# Covering the strand face of a MoaD/ThiS family protein

The surface in question is a greasy patch on β-strands, built around a tryptophan and bordered by loops that carry both positive and negative side chains. It belongs to a MoaD/ThiS family protein from Chloroflexota. The binder covering it is a nanobody, a single antibody domain that reaches its target with three variable loops, CDR1, CDR2 and CDR3, and here also with part of its framework. What does such a mixed surface ask of the side chains that meet it?

The structures are predictions and the outcomes are computer estimates derived from them; nothing here has been measured in a laboratory.

Target sequence: MPITVRLSDLLQTVAGIRGPLSITGHTPAECLQNLTAQYPRLRSWLYDEKGHLKPQIWLLVNGERIYATEMQRPLGEGDELFVIVAVLGG

Starting nanobody sequence: EVQLVESGGGLVQTGGSLRLSCTASGSILNFPEMGWYRQVPGTQYELVAGISRRGRIYYEDSVKGRFTISRDNAKNTLYLQMNSLKPEDTGMYYCAGLDIGLRTISWGQGTQVTVSS

Computed backbone of the complex, before any changes:
């Protein structure tokens, strides 16, 4: 099931792309695994050394934030995943 | 750019209470998703609680039943009521908000919470 994945500006630069991506996945967790498999430079930005999503990463499904306990929720056709990095400013 | 400013931190004994405030320089309605983070310096940030503009709420397991997140859109303020405080709650507490128009997340400068034994 292809899912539209959008990245914040920093993550687009890291991945070397612009605009939305079509990523196969049935859950947010699967979409992120497939995303980082296709764009390996994203892995260290999204995951810590233990393989957990970094707390500075916000995930939105259709504009609603999801949390670590929701990474296995089912996604459907037409769903959109937005991946945003929070950068702590000065 | 909208700034977020935290206040209400301090020194409190175990079992005590504090209420943190996070005031936005503009309309808090521009932040569909907000939350509180905490950090002991040199460690990873921990998400404490999150709240949406429509009132959907998330709590980290270690704070459930003790902390209450809320937002007052008329006052442009996000709150964290912290009850039954423990020494492990000690840290710098940060307010964060997603500005959907800018597609960025804003952080405040933090307010220190110290819980003594």
């Amino acid at each position: 099931m292809p899912i539209t994945v959008r990245l914040s500006d920093l993550l687009q630069t890291v991945a070397g792309i612009r605009g939305p991506l079509s990523i196969t996945g049935h859950t947010p967790a699967e979409c992120l695994q497939n995303l980082t498999a296709q764009y390996p430079r994203l892995r260290s930005w999204l995951y810590d050394e233990k393989g957990h999503l970094k707390p500075q990463i916000w995930l939105l499904v259709n504009g609603e934030r999801i949390y670590a306990t929701e990474m296995q929720r089912p996604l459907g056709e037409g769903d959109e995943l937005f991946v945003i990095v929070a950068v702590l400013g000065g | 750019e909208v700034q977020l400013v935290e206040s209400g931190g301090g020194l409190v004994q175990t079992g005590g209470s504090l209420r943190l405030s996070c005031t936005a320089s503009g309309s808090i309605l521009n932040f569909p998703e907000m939350g509180w983070y905490r950090q002991v310096p040199g460690t990873q940030y921990e998400l404490v609680a999150g709240i949406s503009r429509r009132g959907r709420i998330y709590y980290e397991d270690s704070v459930k039943g003790r902390f209450t997140i809320s937002r007052d859109n008329a006052k442009n303020t996000l709150y964290l009521q912290m009850n039954s405080l423990k020494p492990e709650d000690t840290g710098m507490y940060y307010c964060a908000g997603l500005d959907i128009g800018l597609r960025t997340i804003s952080w405040g400068q933090g307010t220190q919470v110290t819980v003594s034994s």

Residues are numbered sequentially along each chain. In the starting model, the nanobody's CDR3 residues Leu98 and Ile105 cover the target's Trp58 and Ile84. Its Glu33 (CDR1) meets the target's Arg65, and its Arg56 (CDR2) meets the target's Glu64 and Glu70. Framework residues, among them Tyr37 and Trp107, fill in the edge. This starting design is the first template. At each step, replacements are made in the current template, which changes only when a variant scores above it.

## The charged rim and the tryptophan

Problem: The nanobody's Glu33 touches the target's Trp58 and Arg65 and hydrogen-bonds to the backbone of Arg65. Its Arg56 forms salt bridges with the target's Glu64 and Glu70. What happens with two replacements together, glutamate 33 to tyrosine and arginine 56 to tyrosine?

Solution: Predicted binding is far weaker, and the template stays. The model no longer places either tyrosine reliably against the target. Both replacements remove a charge that had an opposite partner, which probably hurts, but the pair cannot show which loss matters more.

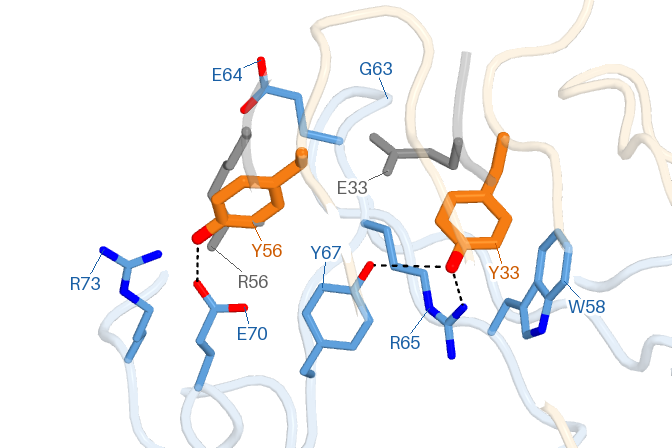
Close-up of glutamate 33 to tyrosine and arginine 56 to tyrosine, with the old side chains in gray, the new ones in orange and the target's Trp58, Gly63, Glu64, Arg65, Tyr67, Glu70 and Arg73 in blue. Throughout, dashed lines are the polar contacts of just the one model drawn; some don't hold up in repeat predictions, and the text doesn't count them.

Problem: Ile105, in CDR3, lies against the target's Trp58, Ile84 and Ala86, all nonpolar. Does the larger, aromatic side chain of isoleucine 105 to phenylalanine suit the same place?

Solution: The variant scores far below the template, which is kept. None of the three isoleucine contacts can be assigned with confidence to the phenylalanine. Since both side chains are greasy, the likelier difficulty is size: the ring may be too bulky for this spot.

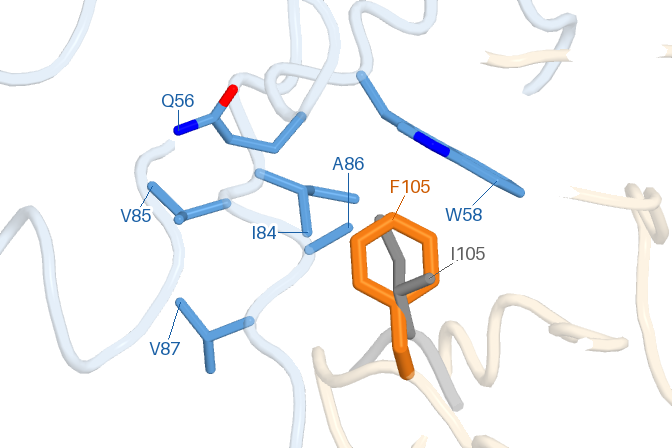
Close-up of isoleucine 105 to phenylalanine, with the target's Gln56, Trp58, Ile84, Val85, Ala86 and Val87.

Problem: Return to Glu33, now paired with Tyr58 in CDR2, which rests on the target's Tyr67. The replacements are glutamate 33 to leucine and tyrosine 58 to phenylalanine. Can greasy side chains serve at both positions?

Solution: The modelled interaction gets much weaker, so the template is unchanged. Neither new side chain has a dependable position at the interface. Leucine cannot answer the positive charge of the target's Arg65, a plausible cause, though the change at 58 is not separated from it.

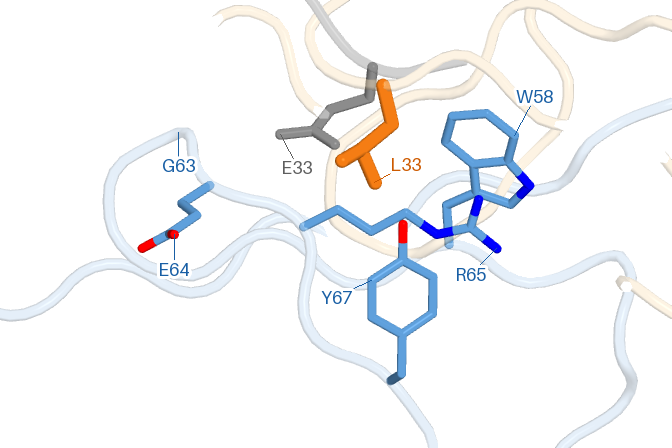
Close-up of glutamate 33 to leucine, the variant laid onto the earlier design's pose, with the target's Trp58, Gly63, Glu64, Arg65 and Tyr67.

Problem: Perhaps position 33 needs only polarity, not charge. Glutamine is nearly the shape of glutamate but neutral. What follows from glutamate 33 to glutamine together with tyrosine 58 to isoleucine?

Solution: This too scores far below the template, which carries on. The contacts of both original residues, with the target's Trp58 and Arg65 on one side and its Tyr67 on the other, are no longer reliably modelled. The result fits a need for negative charge beside Arg65, but the second replacement keeps that from being proved.

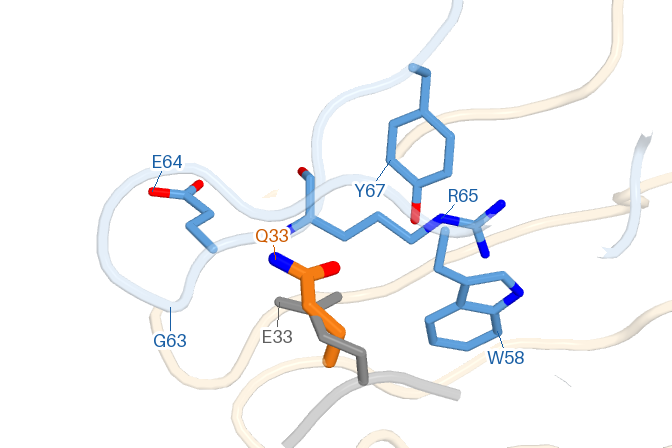
Close-up of glutamate 33 to glutamine, with the target's Trp58, Gly63, Glu64, Arg65 and Tyr67.

Problem: Leu98 of CDR3 sits on the greasy centre of the site, touching the target's Trp58, Leu60 and Ile84. Would a polar side chain be accepted there, as in leucine 98 to asparagine?

Solution: No; predicted binding is far weaker and the template holds. Asparagine keeps no dependable version of the three contacts. The simplest inference is that a polar amide is a poor match for a nonpolar surface.

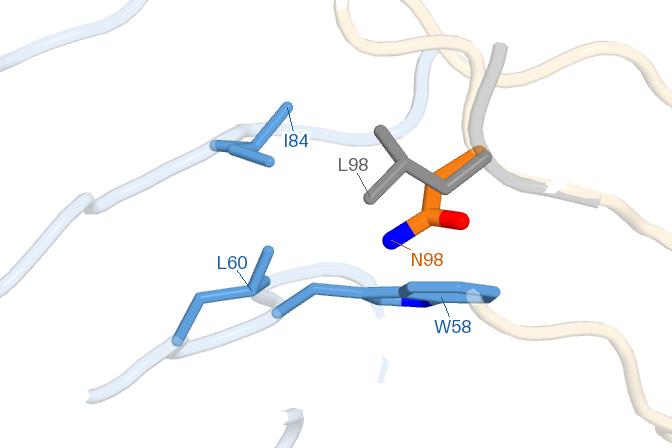
Close-up of leucine 98 to asparagine, the variant laid onto the earlier design's pose, with the target's Trp58, Leu60 and Ile84.

## The far side of CDR3 and the floor of CDR2

Problem: Arg103, also in CDR3, lies against the target's Phe82. Does it matter which positively charged residue is there? The replacement is arginine 103 to lysine.

Solution: Hardly at all: the variant scores level with the template, which is retained. Lysine keeps the contact with Phe82, while the framework's Gln44 loses its touch on the target's Pro55. The two long, positively charged side chains appear interchangeable here.

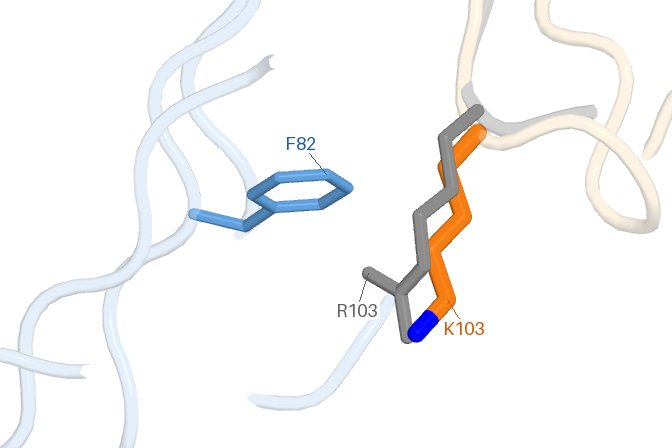
Close-up of arginine 103 to lysine, with the target's Phe82.

Problem: At position 105, phenylalanine adds bulk. Leucine has the same number of atoms as isoleucine, differently branched. Is isoleucine 105 to leucine a harmless exchange against the target's Trp58, Ile84 and Ala86?

Solution: Predicted binding is weaker, though the drop is less severe than with phenylalanine, and the template remains. The leucine has no reliably placed contacts. Greasiness alone is therefore not enough; the shape of the side chain probably counts as well.

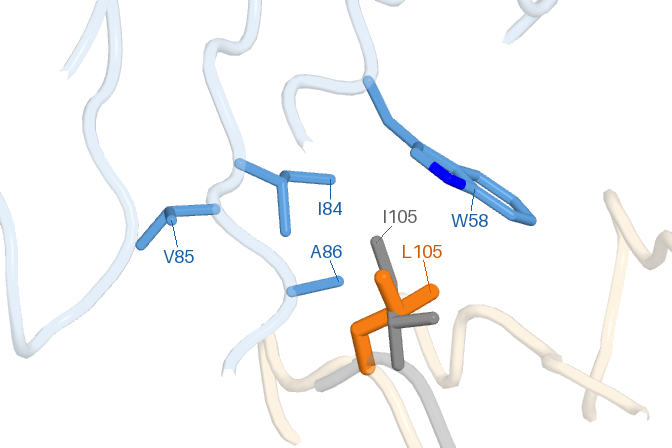
Close-up of isoleucine 105 to leucine, with the target's Trp58, Ile84, Val85 and Ala86.

Problem: Gly50, at the base of CDR2, has no side chain and only grazes the target's Tyr67. Is there room for something long and negatively charged, as in glycine 50 to glutamate?

Solution: The modelled interaction gets much weaker, and the template stands. The glutamate finds no dependable place against the target. Going from no side chain to a long, charged one probably disturbs a tight spot, although the contacts do not show whether size or charge is to blame.

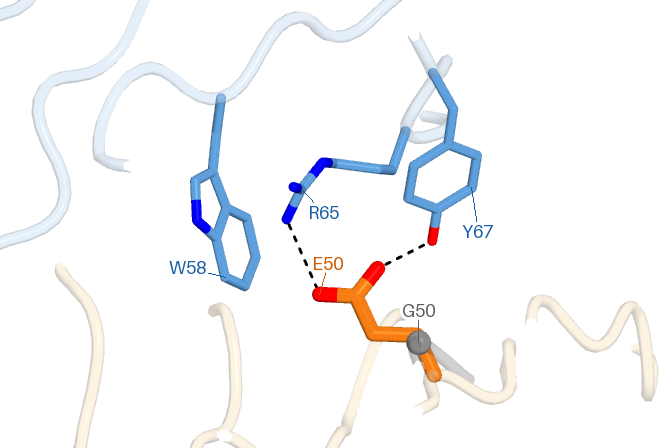
Close-up of glycine 50 to glutamate, with the target's Trp58, Arg65 and Tyr67.

Problem: Two CDR3 positions now change at once: arginine 103 to tyrosine, facing the target's Phe82, and isoleucine 105 to valine, a slightly smaller side chain facing Trp58, Ile84 and Ala86. What does the pair do?

Solution: Predicted binding is stronger, and this variant becomes the new template. Tyr103 still rests on Phe82, and Val105 keeps Trp58 and Ala86 but gives up Ile84. Elsewhere, the nanobody's Trp107 gains the target's Val87, while Gln44 loses Pro55 and Leu98 loses Ile84. An aromatic ring suits Phe82 and a compact greasy residue suits position 105, but the credit belongs to the pair.

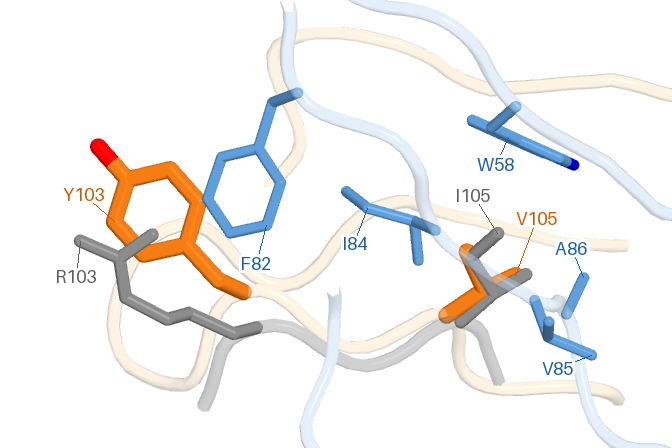
Close-up of isoleucine 105 to valine and arginine 103 to tyrosine, with the target's Trp58, Phe82, Ile84, Val85 and Ala86.

## CDR1 and the charges around it

Problem: Pro32 sits in CDR1 just before Glu33 and makes no steady contact with the target. Can a flexible, greasy side chain do more? The replacement is proline 32 to leucine.

Solution: The variant scores far above the template and takes its place. Leu32 now touches the target's Gly63. Its neighbour Glu33 gains a salt bridge with Arg65 and a hydrogen bond to Tyr67, while giving up Trp58 and the backbone of Arg65. Gln44 regains Pro55, and Tyr37 loses its hydrogen bond to the backbone of Pro55. The new greasy contact and the better-paired charge next door probably both help.

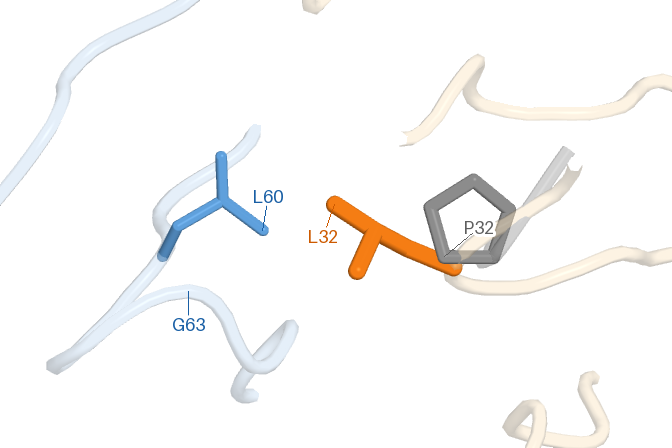
Close-up of proline 32 to leucine, with the target's Leu60 and Gly63.

Problem: Arg54 in CDR2 forms a salt bridge with the target's Glu64. What if the charge is reversed, with arginine 54 to aspartate?

Solution: Predicted binding is far weaker, so the template is kept. The salt bridge has no dependable replacement. Aspartate would bring a negative charge towards the negative Glu64, and repulsion is the natural inference.

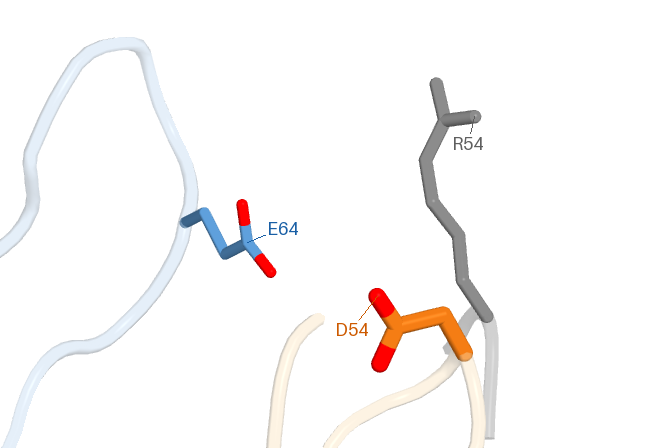
Close-up of arginine 54 to aspartate, with the target's Glu64.

Problem: Val105 touches the target's Trp58 and Ala86. Threonine is close to valine in size and shape but carries a hydroxyl group. Does valine 105 to threonine pass unnoticed?

Solution: It does not: the variant scores far below the template, which continues. Both contacts lose their reliable placement. With size nearly constant, the added polarity is the likely fault against this nonpolar patch.

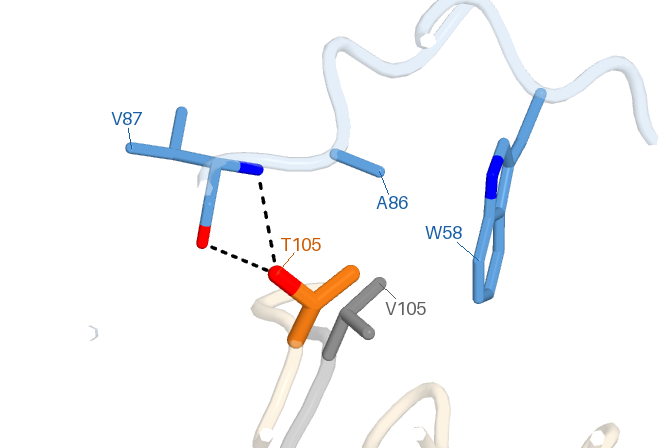
Close-up of valine 105 to threonine, with the target's Trp58, Ala86 and Val87.

Problem: Leu32 touches the target's Gly63. Arg56 hydrogen-bonds to the backbone of Arg65 and pairs with Glu70. What comes of leucine 32 to histidine combined with arginine 56 to tyrosine?

Solution: The modelled interaction gets much weaker and the template is unchanged. Neither new residue settles dependably against the target. Tyrosine lacks the positive charge that Glu70 can pair with, and histidine is more polar than leucine; either could contribute, and this step does not separate them.

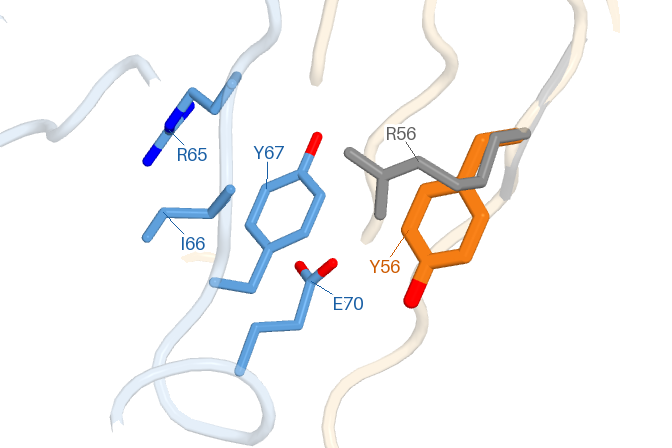
Close-up of arginine 56 to tyrosine, the variant laid onto the earlier design's pose, with the target's Arg65, Ile66, Tyr67 and Glu70.

## The CDR2 edge, CDR1 again, and the base of CDR3

Problem: Tyr58 rests on the target's Tyr67. How much depends on its aromatic ring? The replacement is tyrosine 58 to asparagine.

Solution: Very little, it seems: predicted binding is about unchanged, and the template is retained. The smaller, polar asparagine still touches Tyr67. This edge of the site probably tolerates a loss of aromatic surface.

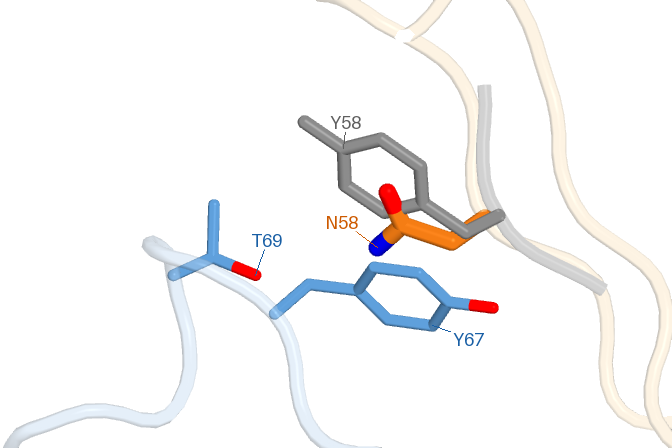
Close-up of tyrosine 58 to asparagine, with the target's Tyr67 and Thr69.

Problem: Glu33 now has a salt bridge with the target's Arg65 and a hydrogen bond to Tyr67. With nothing else altered, what does glutamate 33 to leucine do?

Solution: It scores far below the template, which stays in use. Leucine can form neither the salt bridge nor the side-chain hydrogen bond, and its own contacts are not reliably modelled. As a single replacement, this places the cost at position 33 itself, most likely in the lost negative charge.

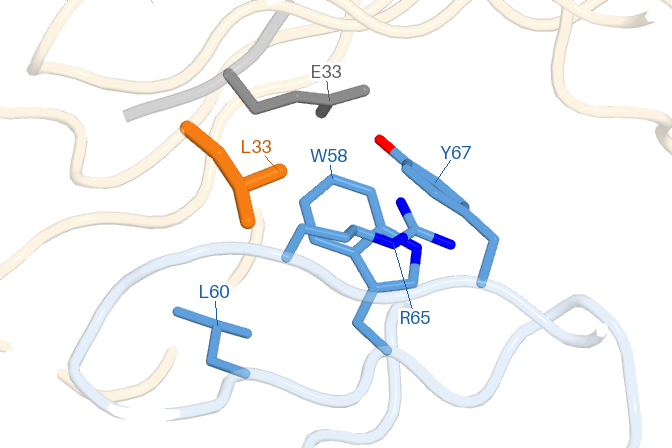
Close-up of glutamate 33 to leucine, with the target's Trp58, Leu60, Arg65 and Tyr67.

Problem: Arg56 pairs with the target's Glu70. Lysine has the same charge on a different end group. Is arginine 56 to lysine equivalent?

Solution: Near enough: the variant scores about level, and the template remains. Lys56 keeps the hydrogen bond to the backbone of Arg65 and the salt bridge with Glu70, and adds a contact with Tyr67. Against that, it lies close to the target's like-charged Arg73, and Leu98 loses Ile84. Keeping the positive charge probably explains the even result.

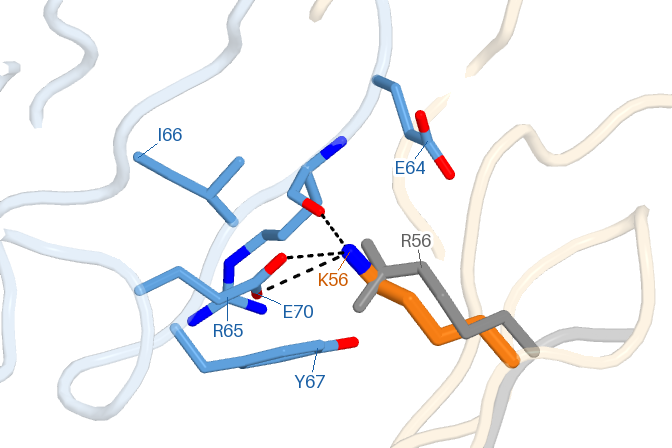
Close-up of arginine 56 to lysine, with the target's Glu64, Arg65, Ile66, Tyr67 and Glu70.

Problem: Can CDR1 do without the side chain at 32 if CDR2 keeps its ring? The replacements are leucine 32 to glycine and tyrosine 58 to phenylalanine.

Solution: Predicted binding is far weaker, and the template holds. Phe58 still touches the target's Tyr67, but Gly32 has no steady contact. Glu33 also loses its salt bridge with Arg65 and its hydrogen bond to Tyr67, returning to Trp58, while Tyr37 shifts from Trp58 to Pro55. The missing greasy side chain at 32 is the likelier cause, though the pair leaves room for doubt.

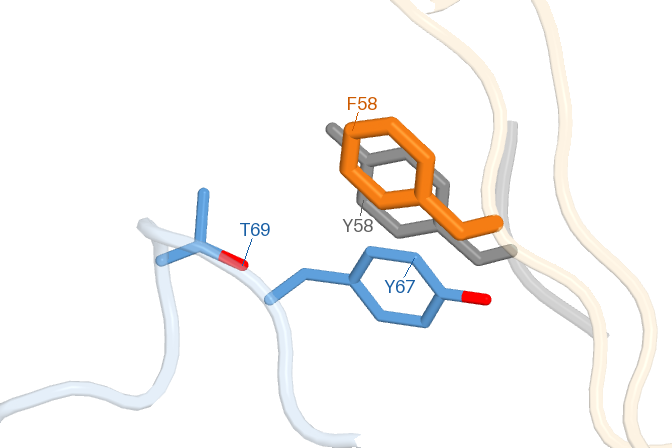
Close-up of tyrosine 58 to phenylalanine, with the target's Tyr67 and Thr69.

Problem: Asp99 follows Leu98 in CDR3 and has no steady contact with the target. Does a residue like that matter? The replacement is aspartate 99 to serine.

Solution: It does: the modelled interaction gets stronger, and the variant becomes the template. Ser99 makes no steady contact either. Leu98 gains the target's Trp58, while Tyr103 loses Ile84. These small shifts do not clearly explain the gain.

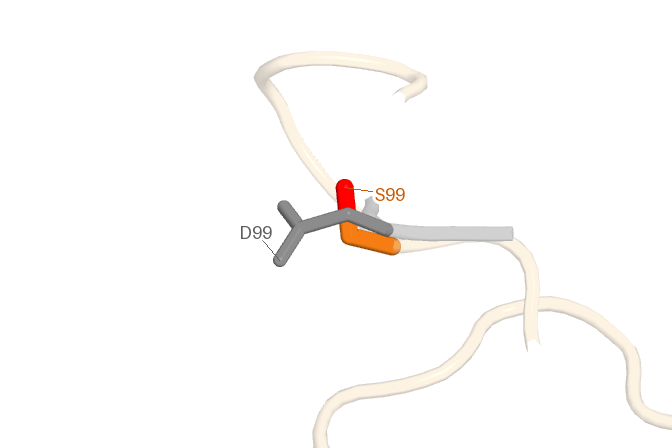
Close-up of aspartate 99 to serine, where no target residue is close enough to be drawn.

## What this target wants from a binder

The last template is the best design overall. It differs from the start by Leu32, Ser99, Tyr103 and Val105, and its predicted binding is far stronger.

Final nanobody sequence: EVQLVESGGGLVQTGGSLRLSCTASGSILNFLEMGWYRQVPGTQYELVAGISRRGRIYYEDSVKGRFTISRDNAKNTLYLQMNSLKPEDTGMYYCAGLSIGLYTVSWGQGTQVTVSS

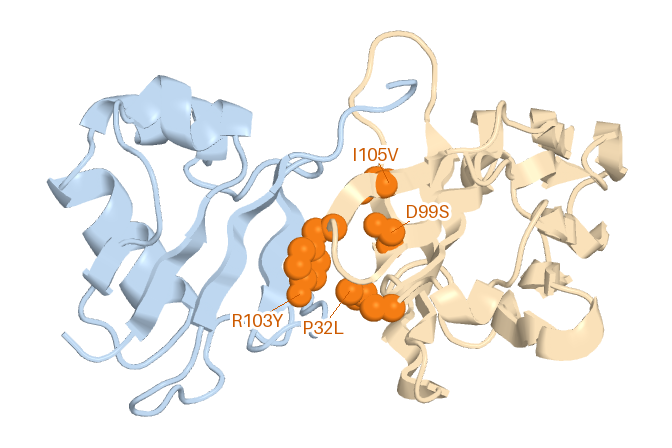
The whole final complex, with the target in pale blue, the binder in pale orange and the side chains that differ from the start as orange spheres.

The predictions favor a greasy centre held by charged pairs. Over the target's Trp58, Leu60 and Ile84, position 98 wants a nonpolar side chain; leucine serves, and asparagine does not. Position 105 wants one that is compact as well as nonpolar. Valine scores well there alongside Tyr103, while phenylalanine, leucine and threonine all cost predicted binding. Facing the target's Phe82, position 103 accepts arginine or lysine, and tyrosine belongs to an improved pair.

Around that centre, charge should match charge. Position 33 wants glutamate opposite the target's Arg65: leucine fails there on its own, and glutamine and tyrosine fail in company. Position 56 wants a positive side chain near Glu64 and Glu70, and lysine does about as well as arginine. Position 54 should not be made negative beside Glu64.

In CDR1, leucine at 32 is strongly favored over proline; in the final model it rests on the target's Leu60. Glycine and histidine there appear only in losing pairs. Position 58 is more forgiving, since asparagine alone changes little. Gly50 is best not replaced by a glutamate, and serine at 99 helps for reasons the contacts leave open.

The habits to avoid are polar groups over the greasy centre, excess bulk at 105, and charges removed or reversed at the rim.